# Designing a minibinder against a bacterial response regulatory domain

The target is a bacterial response regulatory domain-containing protein.

Target sequence: MNPKRLLIVDDEPGFGEFVRRVALTLDYEVTVTTHGQAFQKCYAEVQPTLIIVDMIMPDIDGNELVLWTLQQGYTNDLIITTGYGTDYAQEAKTLAEFMGLRTVTTLVKPVALPQLRAALSRQNPP

Starting binder sequence: NPNTPEDRADLAIIRPLMKELNAILAKLADRSYSGKTRKELFAQLFEVIYKVDGILEAMARRAQ

Predicted complex (target, then binder):
Amino acid sequence: MNPKRLLIVDDEPGFGEFVRRVALTLDYEVTVTTHGQAFQKCYAEVQPTLIIVDMIMPDIDGNELVLWTLQQGYTNDLIITTGYGTDYAQEAKTLAEFMGLRTVTTLVKPVALPQLRAALSRQNPP
Amino acid sequence: NPNTPEDRADLAIIRPLMKELNAILAKLADRSYSGKTRKELFAQLFEVIYKVDGILEAMARRAQ
């Protein structure tokens, strides 16, 4: 099993493919999903070491998906992406950190390549 | 030090808040709650989290 396993959910396929391209240069195995149900279905099979959740999706509340993920026992790295309204991403970050995650990063779209590369490189918690 | 009168008072406040938090989480794990009710439960959850985090931060600053 690849030690770097990225699972991303974002309803914008172009963003998911952008992330895939960058993450492959960092030796990630990447699974891209475009709606919450697909993400939930893939989770157990992927066994991700990094999750990227976009908060702005039409089919599911981002907080619902973050909570669901935490309730599955997820303890690895989490990146939260959003558009405007950084408070919404901050809510999800607060929830995740309160539930015990130590490495929660927020990114506001549009995400520049250096920002994304830096976020994907931060995998080693203390 | 974590045994100051202020810290003990804060922990006494946190304890029932954690109980409330766990009750809200249990409701959110129950998929029979829907739509509007779930949004209200998330609002309550964040309110409790912000209260607990505020108290914990105050305790941490006192320990510095």

Every structure and binding outcome here is a computer prediction, not a measurement.

## Helix 1 and the phenylalanines of helix 2

Problem 1. After A26->E in the binder's helix 1, does it attach to the target better than before?

Solution. No, it is predicted to attach about as before. Neither alanine nor glutamate keeps up a contact with the target, so the new charge seems to have nothing to act on. The starting design remains the template, the best design so far, on which each trial is built.

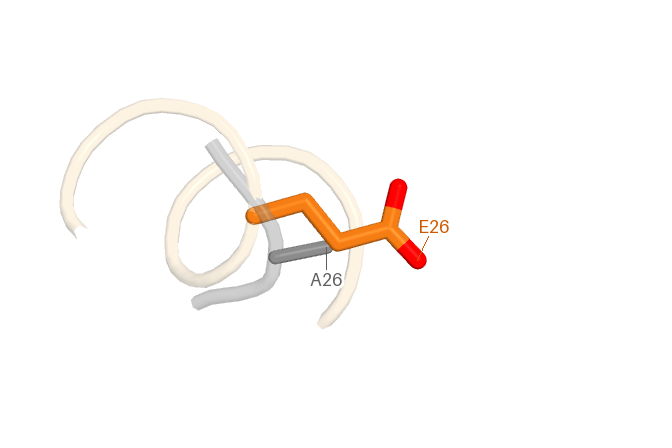
A26->E, with the old side chain gray and the new one orange; target residues, blue in these close-ups, are here too distant to be drawn. Each close-up shows one of several predicted models, with close polar atoms joined by dashes; only those that persist from model to model count as bonds in the text.

Problem 2. Do F42->R and F46->H, both in the binder's helix 2, improve affinity?

Solution. No, predicted affinity drops sharply. In the template, F42 rests against the target's N63, E64 and L67, and F46 against its N63, E91 and L95. The variant cannot be placed reliably on the target. Arginine might look like a partner for the target's E64, but each phenyl ring also covers a leucine, a job that polar side chains probably do poorly. The template stays.

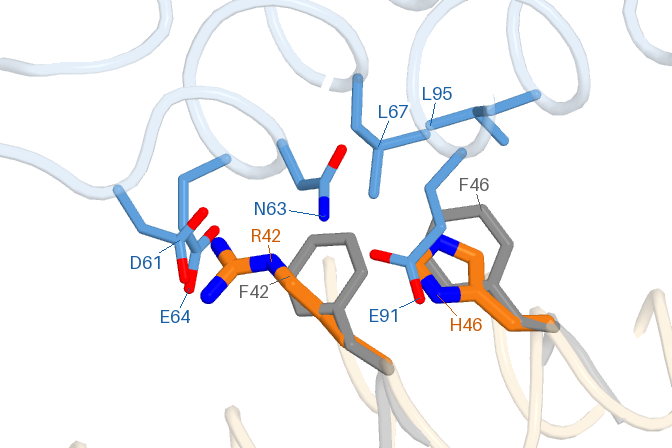
F42->R and F46->H, laid onto the template's pose, with target residues D61, N63, E64, L67, E91 and L95.

## Around the target's F98, and along helix 1

Problem 3. What would you expect L56->R, in helix 2, to do to the strength of binding, if anything?

Solution. Strengthen it, according to the prediction. The binder's L56 has no lasting contact with the target, whereas R56 just grazes the target's F98. Arginine can interact favorably with an aromatic ring and tolerates water better than leucine, but so faint a contact does not settle the cause. L56->R enters the template.

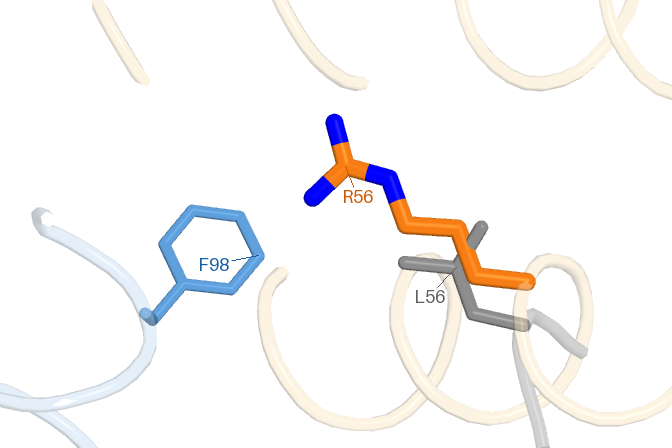
L56->R beside the target's F98.

Problem 4. After I49->M and R56->F, does the binder hold the target more or less avidly?

Solution. Far less avidly, in the model. The binder's I49 sits against the target's L95 and F98, and M49 keeps both while adding T94. Meanwhile F56 loses the light touch on F98, and the binder's L25 leaves the target's L67. The longer methionine may disturb nearby packing, though losing the arginine could also matter. Neither substitution is kept.

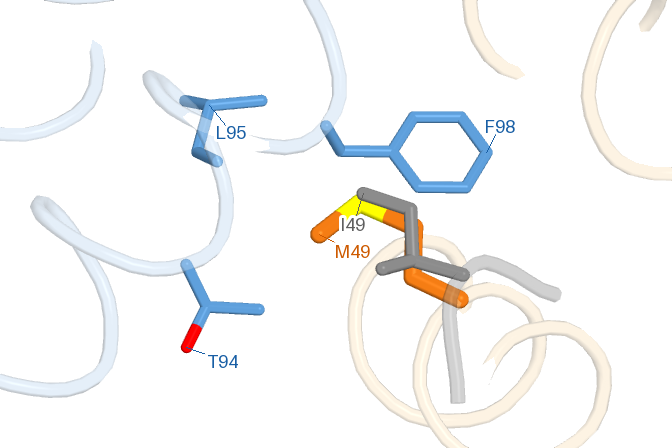
I49->M with the target's T94, L95 and F98.

Problem 5. What consequence does E6->D, early in helix 1, have for binding?

Solution. Essentially none, as computed. The side chain shortens by one carbon and keeps its negative charge, and neither version engages the target in a sustained way. The template retains E6.

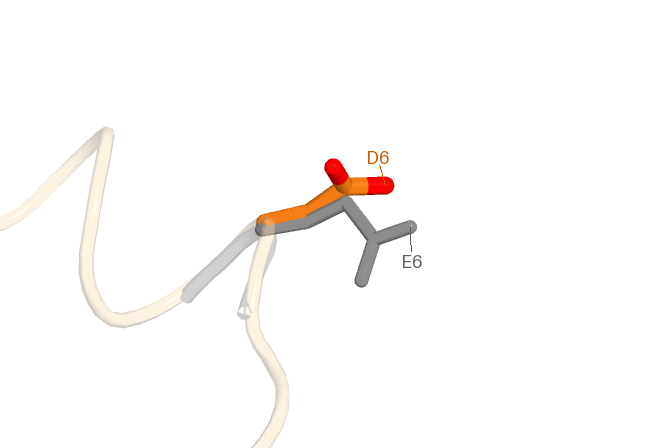
E6->D, with no target residue near enough to draw.

Problem 6. Judge the variant with L21->M and Y50->K: does binding drop, climb or hold?

Solution. It is predicted to drop. M21 still meets the target's F98, as L21 does, but K50 gives up the tyrosine's contact with the target's T94, and the binder's L25 parts from the target's M99. The lost packing is a plausible cause, though neither substitution is tested alone. The template is unchanged.

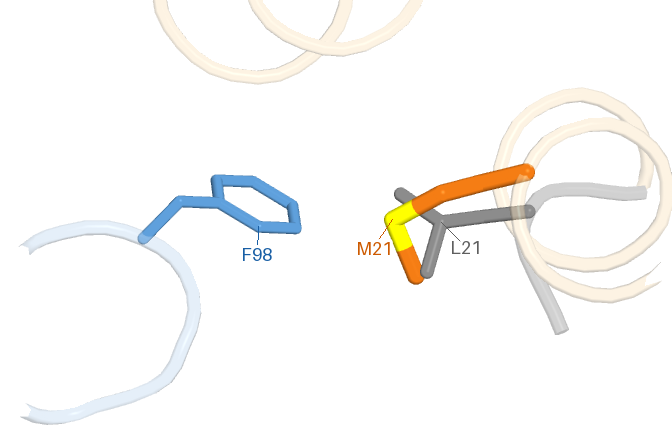
L21->M next to the target's F98.

## Along helix 2 and its neighbors

Problem 7. With F42->Q and V52->S, does the binder attach better than the template does?

Solution. No, its modelled attachment is much poorer. The template's F42 lies across the target's N63, E64 and L67, and its V52 touches the target's F98. With both made polar, no dependable bound arrangement emerges, perhaps because hydrophobic surface vanishes from two parts of the interface at once. Both substitutions are discarded.

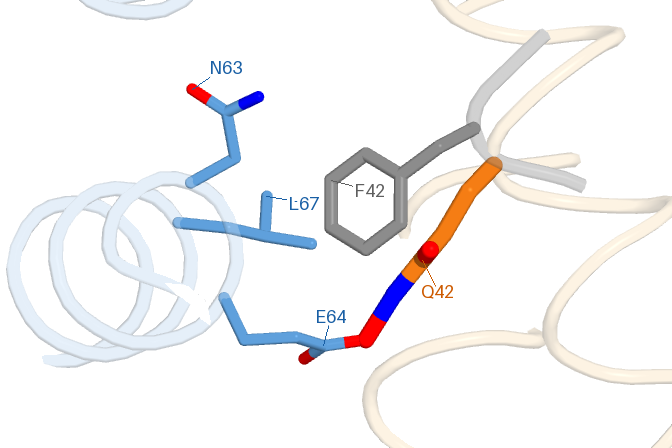
F42->Q with the target's N63, E64 and L67.

Problem 8. Does affinity improve with F42->Y and F46->S?

Solution. No, computed affinity falls steeply. The binder's position becomes uncertain, so there are no new contacts to read. Tyrosine preserves a ring for the target's L67, while serine is probably too small to span the target's N63, E91 and L95 as F46 does. That makes serine the likelier culprit, but it does not clear tyrosine. The template keeps both phenylalanines.

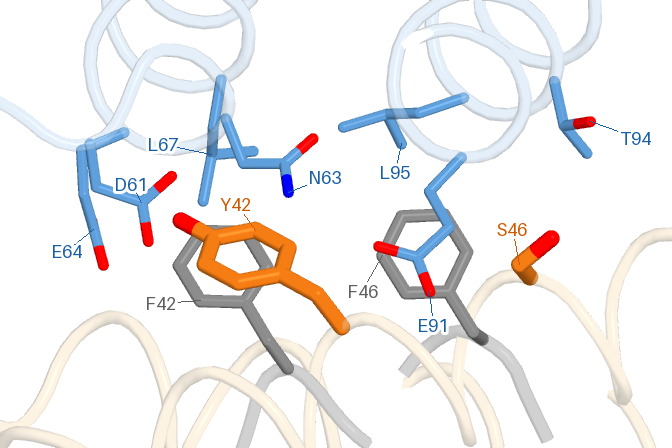
F42->Y and F46->S among the target's D61, N63, E64, L67, E91, T94 and L95.

Problem 9. What, if anything, should I49->V do to binding strength?

Solution. Weaken it, the prediction says. Valine is branched like isoleucine but has one carbon fewer, and it keeps the target's F98 while losing L95. The binder's L45 now meets that leucine, and its L25 loses the target's M99. The interface appears to readjust around the smaller residue without making up the loss. I49 stays.

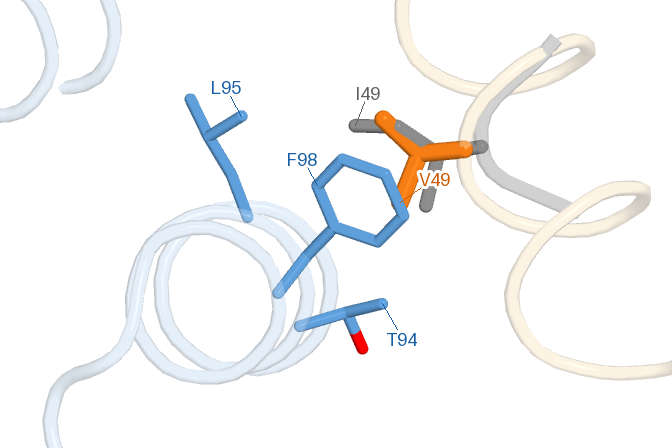
I49->V with the target's T94, L95 and F98.

Problem 10. Is the target bound more or less avidly after L28->H in helix 1 and F46->N in helix 2?

Solution. Much less avidly, by prediction. The template's L28 leans on the target's L67, and its F46 covers the target's L95 along with N63 and E91. The variant finds no convincing way to sit on the target. Each target leucine is offered a polar partner in place of a hydrophobic one, which may explain the loss. Neither substitution goes forward.

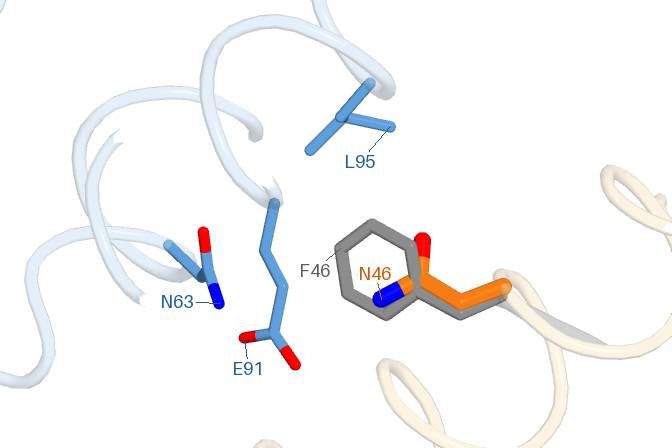
F46->N, laid onto the template's pose, with the target's N63, E91 and L95.

Problem 11. What does F42->N alone mean for binding?

Solution. Predicted binding becomes far weaker. The ring's contacts with the target's N63, E64 and L67 give way to a complex too uncertain to interpret. Asparagine could in principle hydrogen-bond to the first two, but this site seems to need a broad nonpolar surface. Position 42 alone can therefore produce a large loss, and F42 remains.

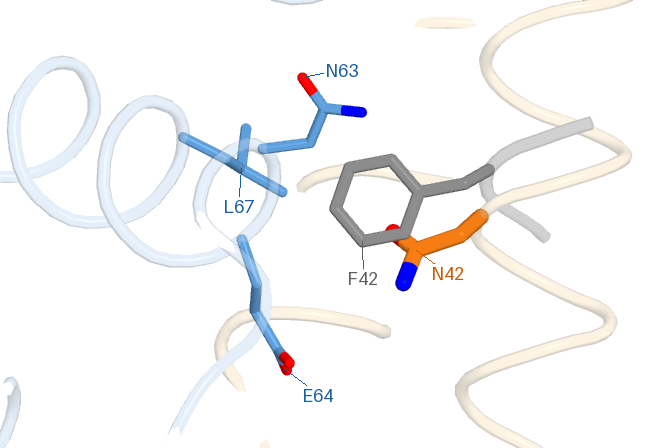
F42->N beside the target's N63, E64 and L67.

Problem 12. Judge the I49->A variant: does binding climb, hold or drop?

Solution. It drops a long way in the model. Isoleucine bridges the target's L95 and F98, and with only a methyl group there the binder has no well-defined placement. Valine costs something and alanine much more, which suggests that this space must be filled. The template keeps I49.

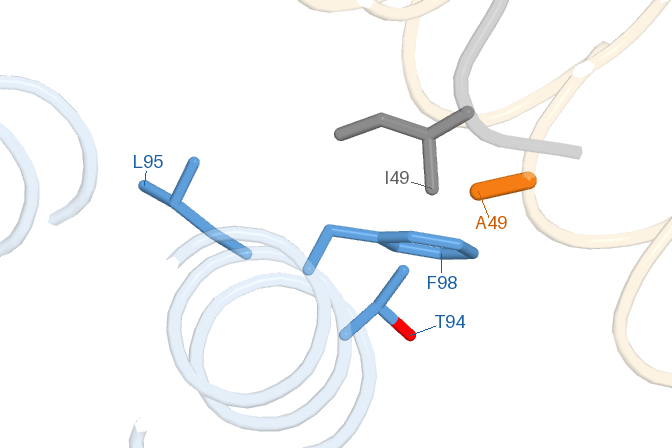
I49->A near the target's T94, L95 and F98.

Problem 13. Does the binder attach better with F46->H on its own?

Solution. No, it is expected to attach far less well. Of the phenylalanine's target partners, N63, E91 and L95, histidine retains only E91, and the binder's D53 also slips off the target's F98. A smaller, more polar ring is apparently a poor replacement. This substitution is dropped, and it could by itself account for a loss like that in trial 2.

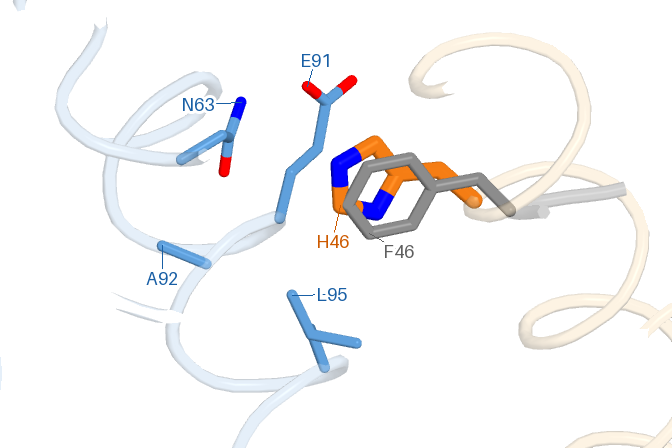
F46->H with the target's N63, E91, A92 and L95.

Problem 14. Can you tell whether F42->H together with F46->K improves affinity?

Solution. It does not; predicted affinity falls heavily. The template's rings cover the target's L67 and L95, and without them the binder cannot be positioned with any certainty. Lysine might pair with the target's E91, but any such attraction seems unable to repay the loss of both phenyl groups. The template stands.

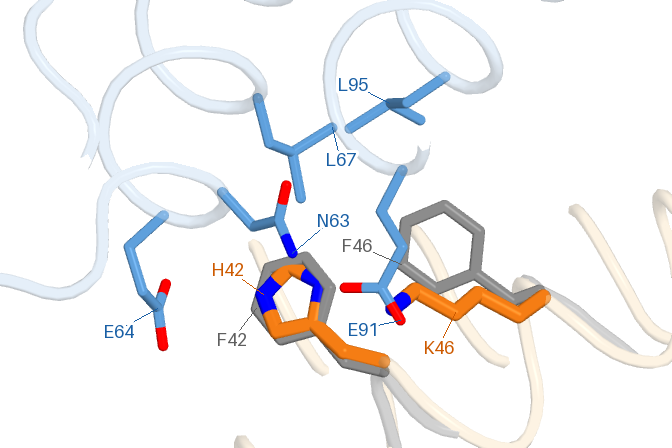
F42->H and F46->K, laid onto the template's pose, with the target's N63, E64, L67, E91 and L95.

Problem 15. What would you expect of binding strength after Q44->A?

Solution. Probably no change, going by the prediction. Neither side chain holds a contact with the target. Although position 44 lies between the binder's F42 and F46 in sequence, a helix turns about 100 degrees per residue, so it presumably faces away. The template keeps Q44.

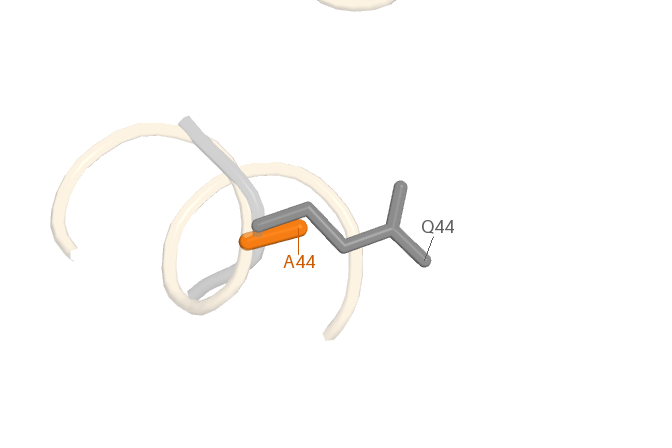
Q44->A, with no target residue within drawing distance.

## Facing the target's helix from E91 to M99

Problem 16. After L21->F in helix 1 and D53->L in helix 2, does the binder bind more or less avidly?

Solution. More avidly, as modelled. F21 keeps the leucine's contact with the target's F98 and reaches its M99 too. L53 lies against F98 as the aspartate does, but offers hydrocarbon in place of a charge. Both changes plausibly suit this hydrophobic patch, and the trial cannot divide the credit. Both join R56 in the template.

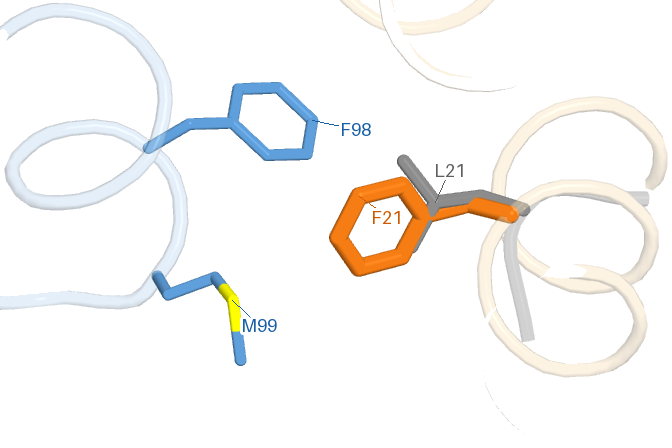
L21->F with the target's F98 and M99.

Problem 17. What consequence does F46->R have for this new template?

Solution. Computed binding becomes weaker. R46 lies along the target's E91 and forms a salt bridge with it, but loses the phenylalanine's contacts with the target's N63 and L95. The charge pair may partly compensate, since the loss is milder than with histidine, although the templates differ. F46 is retained.

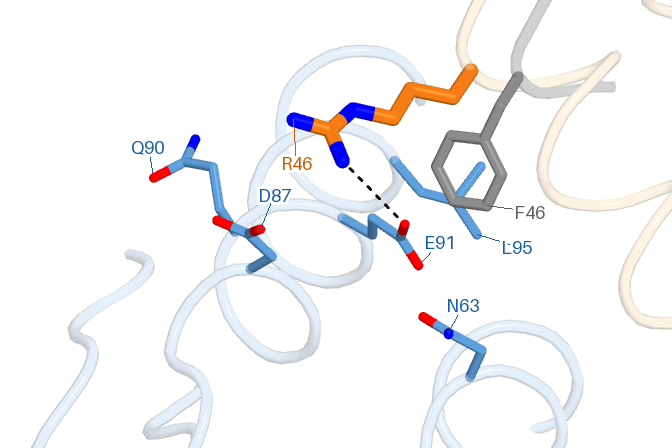
F46->R among the target's N63, D87, Q90, E91 and L95.

Problem 18. Judge M18->Y combined with I49->Y: does binding hold, drop or climb?

Solution. It drops severely in the prediction. The binder's M18 and I49 both touch the target's F98, and I49 also meets its L95. With two tyrosines, no trustworthy complex is found. Their rigid, bulky rings may crowd the space around F98, though either could be chiefly responsible. The template does not change.

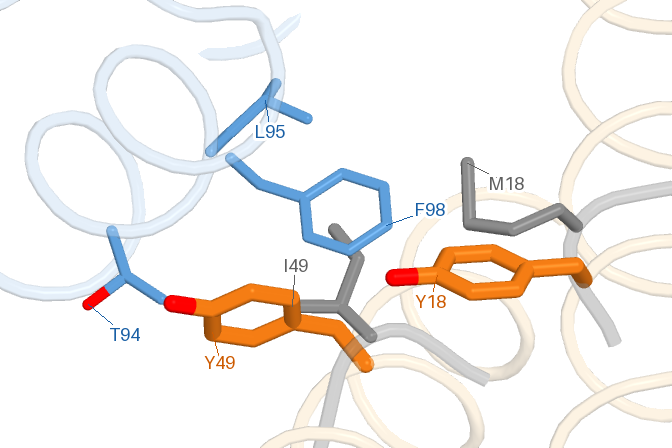
I49->Y and M18->Y with the target's T94, L95 and F98.

Problem 19. After F21->E and I49->Q, does the binder attach better than before?

Solution. No, it is predicted to attach much less well. Between them, the template's F21 and I49 cover the target's L95, F98 and M99, whereas the variant has no settled position. Burying a charge and an amide against those nonpolar side chains would probably strip away their water and offer little in return. Both substitutions are set aside.

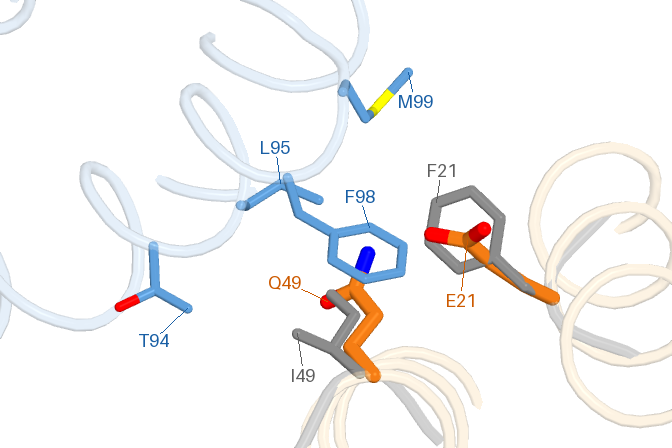
I49->Q and F21->E, laid onto the template's pose, with the target's T94, L95, F98 and M99.

## The whole interface

The best design is the template from trial 16, carrying L21->F, D53->L and L56->R. It is predicted to bind far better than the starting design, and its interface is modelled with confidence.

Final binder sequence: NPNTPEDRADLAIIRPLMKEFNAILAKLADRSYSGKTRKELFAQLFEVIYKVLGIREAMARRAQ

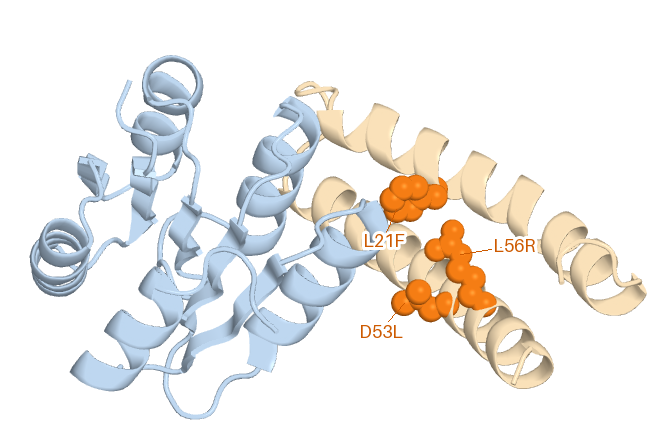
The final complex, with the target pale blue, the binder pale orange and the side chains that differ from the start as orange spheres.

The predictions favor a hydrophobic stripe along the binder's helix 2: phenylalanine at 42 for the target's N63, E64 and L67, phenylalanine at 46 for its N63, E91 and L95, and isoleucine at 49 for its L95 and F98. Single substitutions support the importance of all three.

They also favor surrounding the target's F98 with nonpolar side chains, here the binder's M18, F21, V52 and L53, with F21 and L53 supported only as a pair. Arginine is preferred to leucine at binder position 56, although it makes no steady contact in the final complex. The binder's L25 and L28 meet the target's L67, its Y50 meets T94, and its R38 forms a salt bridge with E64, but none of these is tested alone.

What the predictions discourage is making binder position 42 or 46 polar, even to gain a salt bridge, and shrinking position 49. Longer, bulkier or polar residues at 49 also fare badly, though only paired substitutions test them. The substitutions at binder positions 6, 26 and 44, which lack steady target contacts, leave predicted binding about where it is.